# A minibinder against an endonuclease domain-containing protein

The target was an endonuclease domain-containing protein from Bacteroidota.

Target sequence: MKNNQVDGYKFRRQHPINIYIADFYCHKLKLVIEIDRAYHLAEEQQVLDKERTATIEFQGLQVIRFTNEEVLLKLPEVINKIKEFITSVS

Starting binder: MSPKNIKAIIKYLGILINVLVNGGSITEEEVEEEIAEIEEEEEETEEVKKLRKQAKKVIKEILSS

Predicted complex (target, then binder):
Amino acid sequence: MKNNQVDGYKFRRQHPINIYIADFYCHKLKLVIEIDRAYHLAEEQQVLDKERTATIEFQGLQVIRFTNEEVLLKLPEVINKIKEFITSVS
Amino acid sequence: MSPKNIKAIIKYLGILINVLVNGGSITEEEVEEEIAEIEEEEEETEEVKKLRKQAKKVIKEILSS
């Protein structure tokens, strides 16, 4: 059984928020991390993504988004951005 | 447009986030077991193979500090 519960922070996967399901969620940080699928890069999908982000932020949560390409090709940079967010709020 | 990479992306990123925030409590053996599960559960495209290499490198850098 996979368990992400550890010292200080717990990130949940596929966590429901309102009508959306967040790819990653950490309650203590009030942070949602979302991975945009390739088809989310179209302009129409970008508008829908902004509405999704606004809904989540209205709940008092922050959203960080990465594309599939960023994770696949630039993973160290993705991890550094997450680390920087965690550092900035602590 | 096949979303077959997304499940692997989520699983590897989940391991990395866990290592990043809890590295002092996580052993390399635990990480290797999680990676092995991904390798058994998900089809390995060329993109996923490259992702695994990057993940192992980043994990070693975090755990070796």

All structures, and all judgments of whether a substitution strengthened, weakened or preserved binding, were computed rather than measured.

## Helix 1 and the target's hydrophobic surface

Round 1 made the substitution N18F in the binder's first helix. The variant was predicted to bind about as well as the starting design, which remained the reference, the best design so far on which each round was built. Neither asparagine nor phenylalanine kept a lasting contact with the target, so the added ring apparently found no partner.

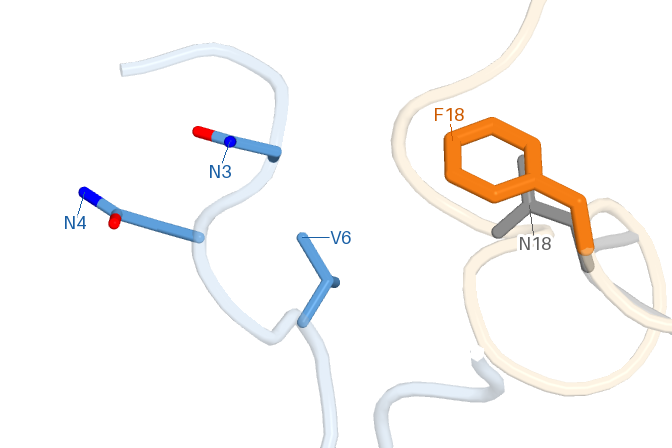
Binder N18F with target N3, N4 and V6, showing the old side chain in gray, the new one in orange and target residues in blue. The close-ups each come from a single predicted structure, whose polar contacts are dashed; a bond that most other predictions lack is treated as absent in the text.

Round 2 combined L13H, N18L and V21D, and the result was predicted to bind far worse. In the reference, binder L13 lay against target F24 and I35, and binder V21 against target Y9. The variant could not be placed reliably, leaving its contacts unknown. Polar groups at two hydrophobic contacts were a plausible cause, since burying them means stripping away water, but no single substitution could be blamed.

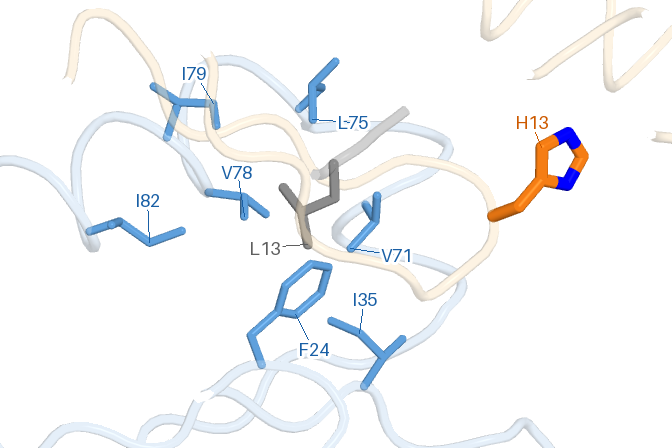
Binder L13H, with the variant overlaid on the earlier pose, among target F24, I35, V71, L75 and I79.

L20W, in round 3, was predicted to bind worse. The binder's leucine, near the end of helix 1, had rested against target I79, I82 and K83. Tryptophan kept K83 and reached I86 but gave up I79 and I82, suggesting that its broad ring did not fit where leucine had sat. Binder V58 also lost target I79, although binder M1 gained target N68.

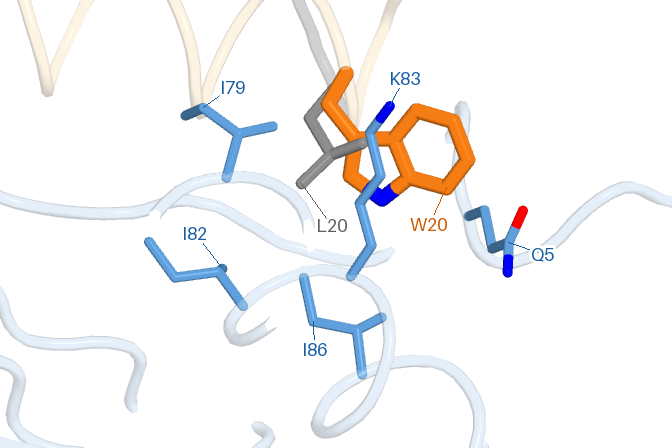
Binder L20W with target I79, I82, K83 and I86.

With K11L, L13H and N22S in round 4, the binder was predicted to bind far worse, and again no reliable pose emerged. Binder K11 and N22 had only grazed target R13 and Y9, respectively, whereas binder L13 had been seated against target F24 and I35. L13H, shared with round 2, was thus the likeliest cause, though neither round tested it alone.

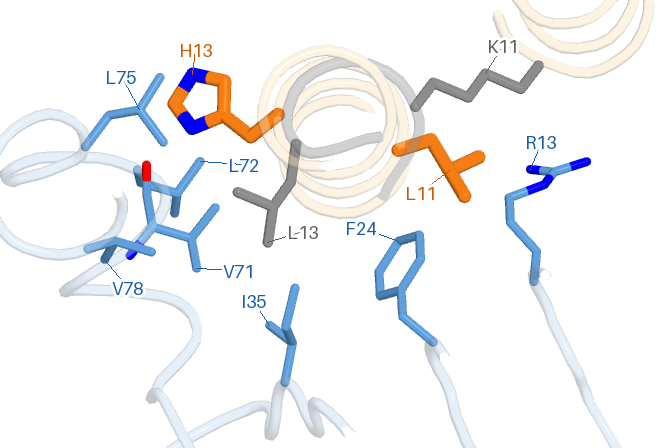
Binder L13H and K11L with target R13, F24, I35, V71 and L75.

## Helix 1 beside the target's N-terminal loop

Round 5 introduced V21T, which was predicted to bind better and became the reference. Valine had leaned on target Y9. Threonine kept that contact, added target F11 and hydrogen-bonded to the backbone of Y9, while its own backbone bonded to that of target G8. Nearby, binder L20 traded target I79 and I82 for packing and a backbone hydrogen bond with target V6, and the backbone of binder G24 bonded to target Q5.

Threonine has nearly the shape of valine, with a hydroxyl replacing one methyl. That probably suited a site where aromatic rings adjoin exposed backbone, although the gain may have owed as much to the surrounding rearrangement as to the hydroxyl.

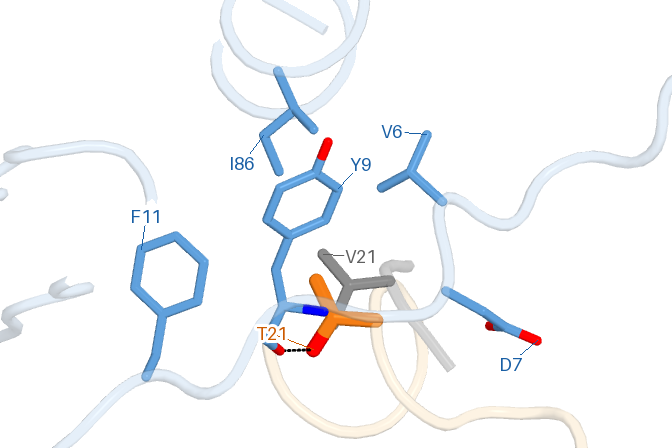
Binder V21T with target V6, D7, Y9 and F11.

In round 6, G14R gave a design predicted to bind far worse. The binder's glycine had only brushed target R13 and F24. Arginine pressed against both, bringing its positive charge close to that of R13. Binder L20 regained target I82, but its links to target V6 disappeared, as did the bond from binder G24 to target Q5. Repulsion and crowding probably outweighed the added packing.

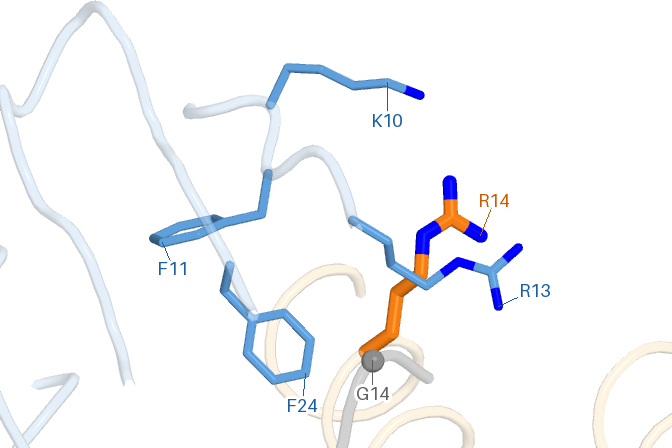
Binder G14R with target K10, F11, R13 and F24.

## The contact faces of helices 1 and 3

Round 7 brought together I10K and N18D in helix 1 and Q54R in helix 3. Predicted to bind better, this design became the reference, with V21T retained. Binder I10 had touched target D23 and F24; lysine lay along target D23 and I35 and formed a salt bridge with D23. Binder position 18, previously without a partner, formed a salt bridge to target R13, as did binder E34 in helix 2.

Binder Q54 had packed against target L75 and hydrogen-bonded to the backbone of L72 and L75. Arginine kept the L72 bond and moved the other contacts to target L73. Some contacts were lost, including binder I6 with target I35 and binder L51 with target L75. Complementary charge was a reasonable explanation for the gain, but the credit belonged to the three substitutions jointly.

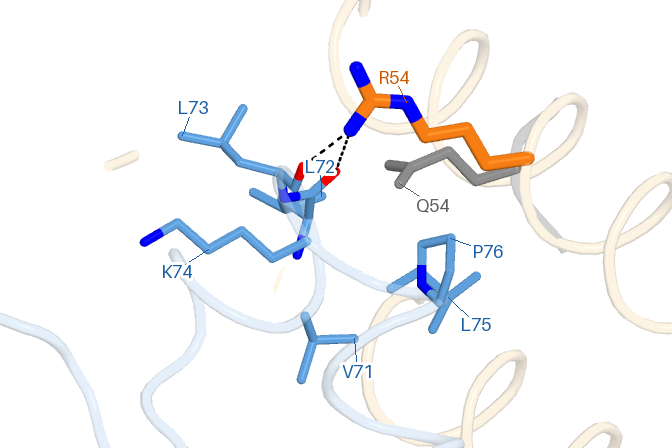
Binder Q54R with target L72, L73, K74 and L75.

The round 8 variant, carrying L13N, T21V and R54W, was predicted to bind far worse. The binder shifted on the target, and its residue 13 left target F24 and I35 to hydrogen-bond with N68 and lie against V71 and L72. Binder V21 touched target F11 and I82 without the bonds to G8 and Y9, while binder W54 rested on target L72 without arginine's bonds to the backbone. The new hydrogen bonds apparently did not compensate, and for a third time a polar residue at position 13 accompanied a large predicted loss.

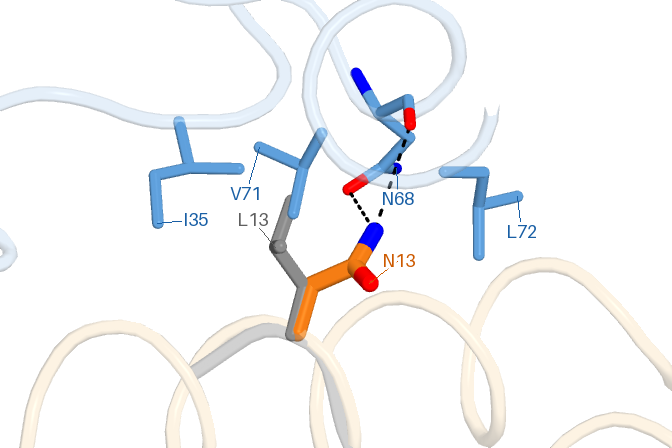
Binder L13N, with the old binder overlaid on the new pose, beside target I35, N68, V71 and L72.

## The binder's loop and termini

Round 9 placed G23P and G24S in the loop after helix 1 and S65Q at the C-terminus, and the design was predicted to bind worse. Both loop positions skimmed target D7 before and after, and binder position 65 remained without a stable partner. Binder V58 lost target P76, while binder L51 regained target L75. These small differences did not clearly explain the result.

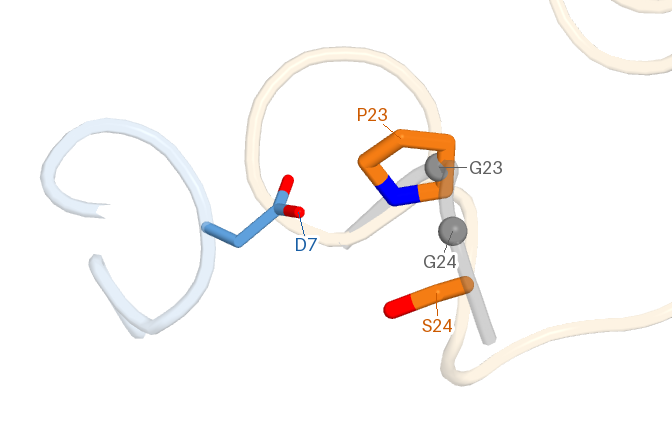
Binder G23P and G24S with target D7.

M1P, in round 10, left predicted binding about the same, and the reference was kept. The binder's methionine had reached target N68, E69 and L72, whereas proline reached only N68. The lost contacts seemed to contribute little, as is common at a flexible chain end.

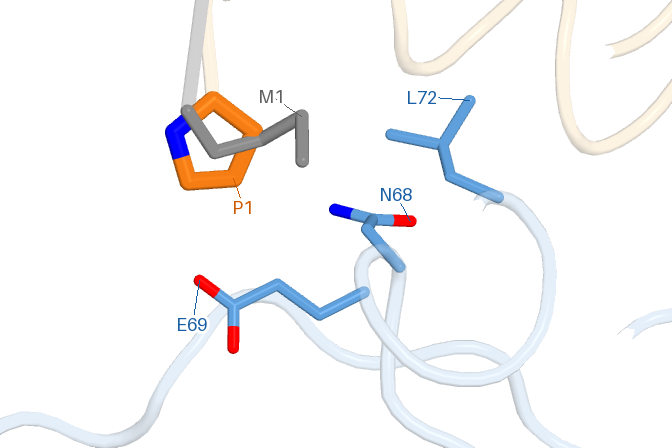
Binder M1P with target N68, E69 and L72.

## The middle of helix 1

Round 11 tested I17K alone, and it was predicted to bind far worse. Binder I17 had nestled among target F11, F24 and I82, and with lysine there the binder had no dependable placement. Burying a charge in this nonpolar cluster was the probable cost. The same exchange at binder position 10 had met an acidic partner, which these three side chains could not offer.

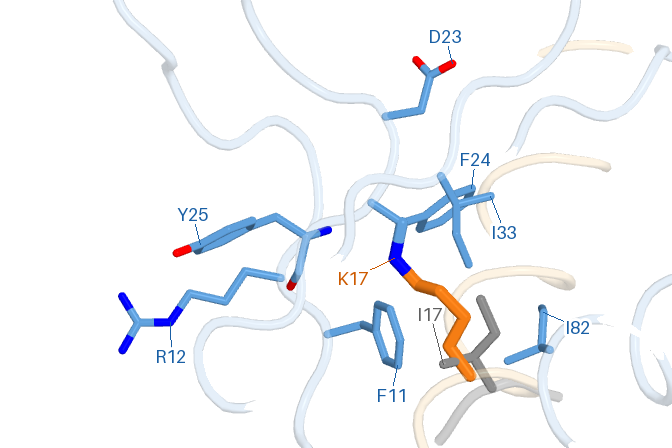
Binder I17K with target F11, F24, I33 and I82.

## Around the flanks of the interface

For M1P, P3A and G24S in round 12, predicted binding was essentially unchanged, and none was carried forward. Binder P1 lost methionine's hold on target N68, E69 and L72, and binder A3 just reached target R37, where proline had had no lasting contact. Binder S24 hydrogen-bonded to target D7, which glycine had only grazed, and through its backbone to target Q5. Such peripheral bonds may yield little because water competes for the same groups.

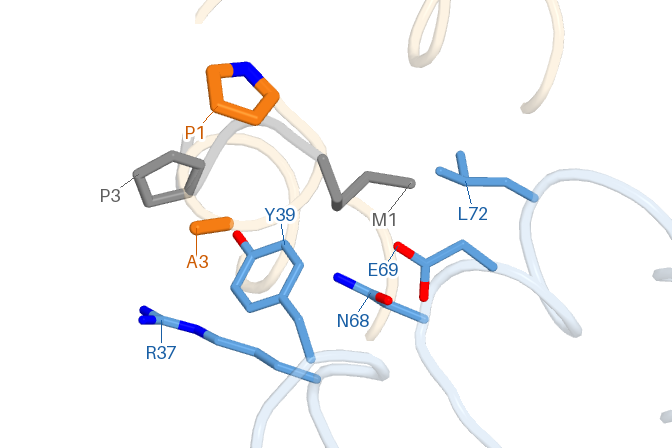
Binder M1P and P3A with target R37, N68, E69 and L72.

Round 13 joined L16A, T21V and G23P in a design predicted to bind about as well as the reference, which stayed in place. Shortening binder L16 kept target I79 but lost L75, which binder L51 picked up. Binder V21 lost the hydrogen bond to target Y9 yet kept its packing with Y9 and F11 and the backbone bond to G8. Binder N22 now bonded to the Y9 backbone, and binder P23 settled against target D7. These contacts may have made up for the missing hydroxyl; threonine was dispensable in this combination.

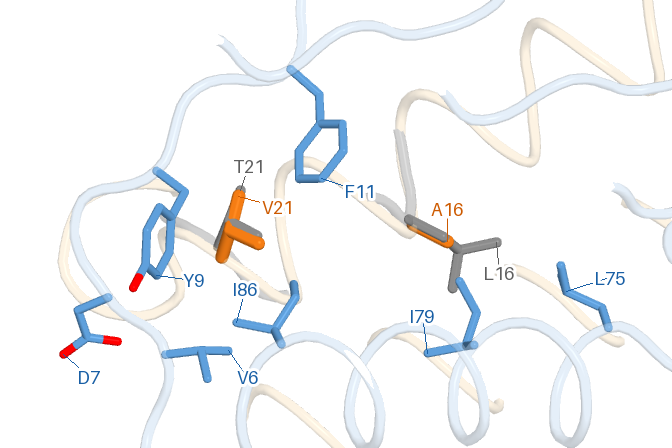
Binder T21V and L16A with target Y9, F11, L75 and I79.

After D18N, T21A and G24K in round 14, the binder was predicted to bind worse. Neutral binder N18 lost the salt bridge to target R13. Binder A21 still touched target Y9 and F11 but lacked threonine's hydrogen bonds, and binder K24 lost glycine's faint contact with target D7. Binder N22 again bonded to target Y9, while binder V58 lost target P76. The missing polar interactions offered a likely explanation, though their effects could not be separated.

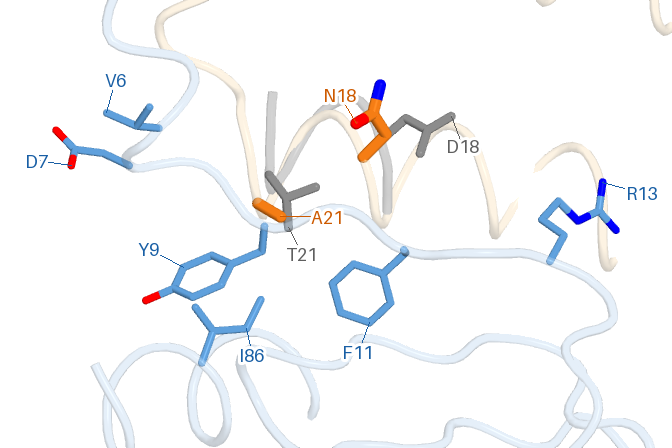
Binder T21A and D18N with target D7, Y9, F11 and R13.

## Helix 3 and the binder's C-terminus

Round 15 made A55V in helix 3, and this variant was predicted to bind worse. Valine, like alanine, made only glancing contact with target L75. Binder L51 gained that residue and binder T21 gained a backbone-to-backbone bond with target Y9, but binder M1 lost target E69 and binder V58 lost target P76. The contacts gave no clear cause, although valine's branched side chain is generally less suited to a helix.

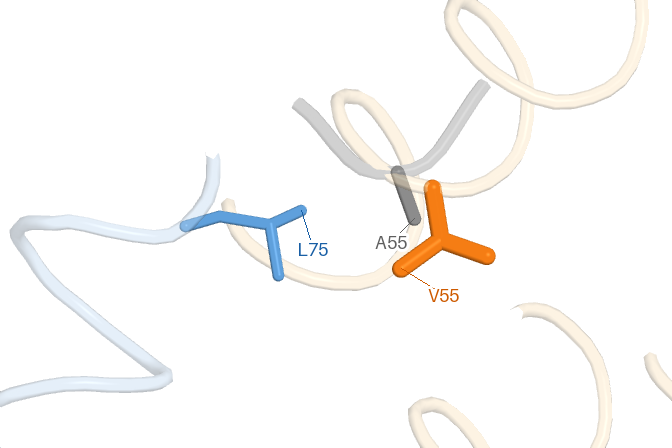
Binder A55V with target L75.

S65Q by itself, in round 16, made no appreciable difference to predicted binding and was not kept. The binder's terminal serine had had no regular partner, and glutamine merely brushed target M1, K2 and N4, probably too loosely to matter.

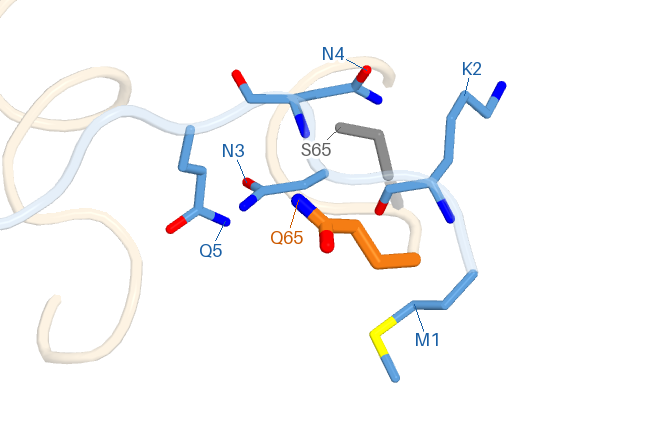
Binder S65Q with target M1, K2 and N4.

## The interface as a whole

The best design was the reference established in round 7, carrying I10K, N18D, V21T and Q54R. It was predicted to bind far better than the starting design, and its interface was modelled with confidence.

Final binder: MSPKNIKAIKKYLGILIDVLTNGGSITEEEVEEEIAEIEEEEEETEEVKKLRKRAKKVIKEILSS

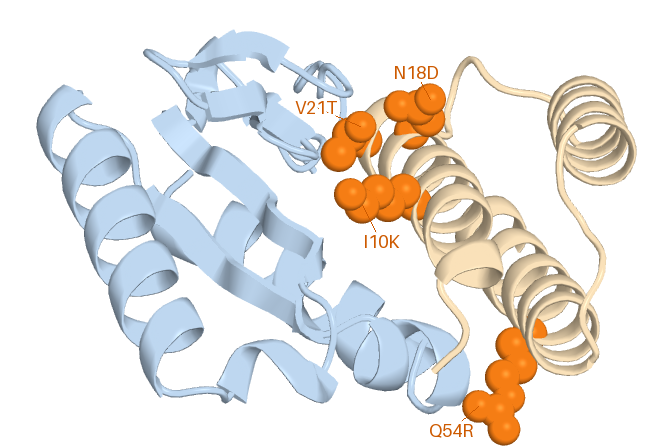
The whole final complex, with the target in pale blue, the binder in pale orange and side chains that differ from the start as orange spheres.

The predictions favored a hydrophobic face on helix 1, centered on binder L13 and I17 against target F11, F24, I35 and I82. Binder I9, L16, L20, L51 and V58 extended that face along the target's helices. Position 16 tolerated alanine in one combination, whereas every variant in which V58 was seen to lose a contact was predicted to bind worse, an association not tested directly.

Around this core, the predictions favored matched polar groups: lysine at binder position 10 facing target D23, acids at 18 and 34 facing target R13, and a hydrogen-bond donor at 54 facing the backbone near target L72. At binder position 21 they favored a small branched residue, preferably threonine, that allowed backbone pairing with target G8.

They disfavored polar or charged residues at binder position 13 or 17, a large positive side chain in place of G14, tryptophan at 20 and valine at 55. Changes at the binder's termini offered no predicted gain.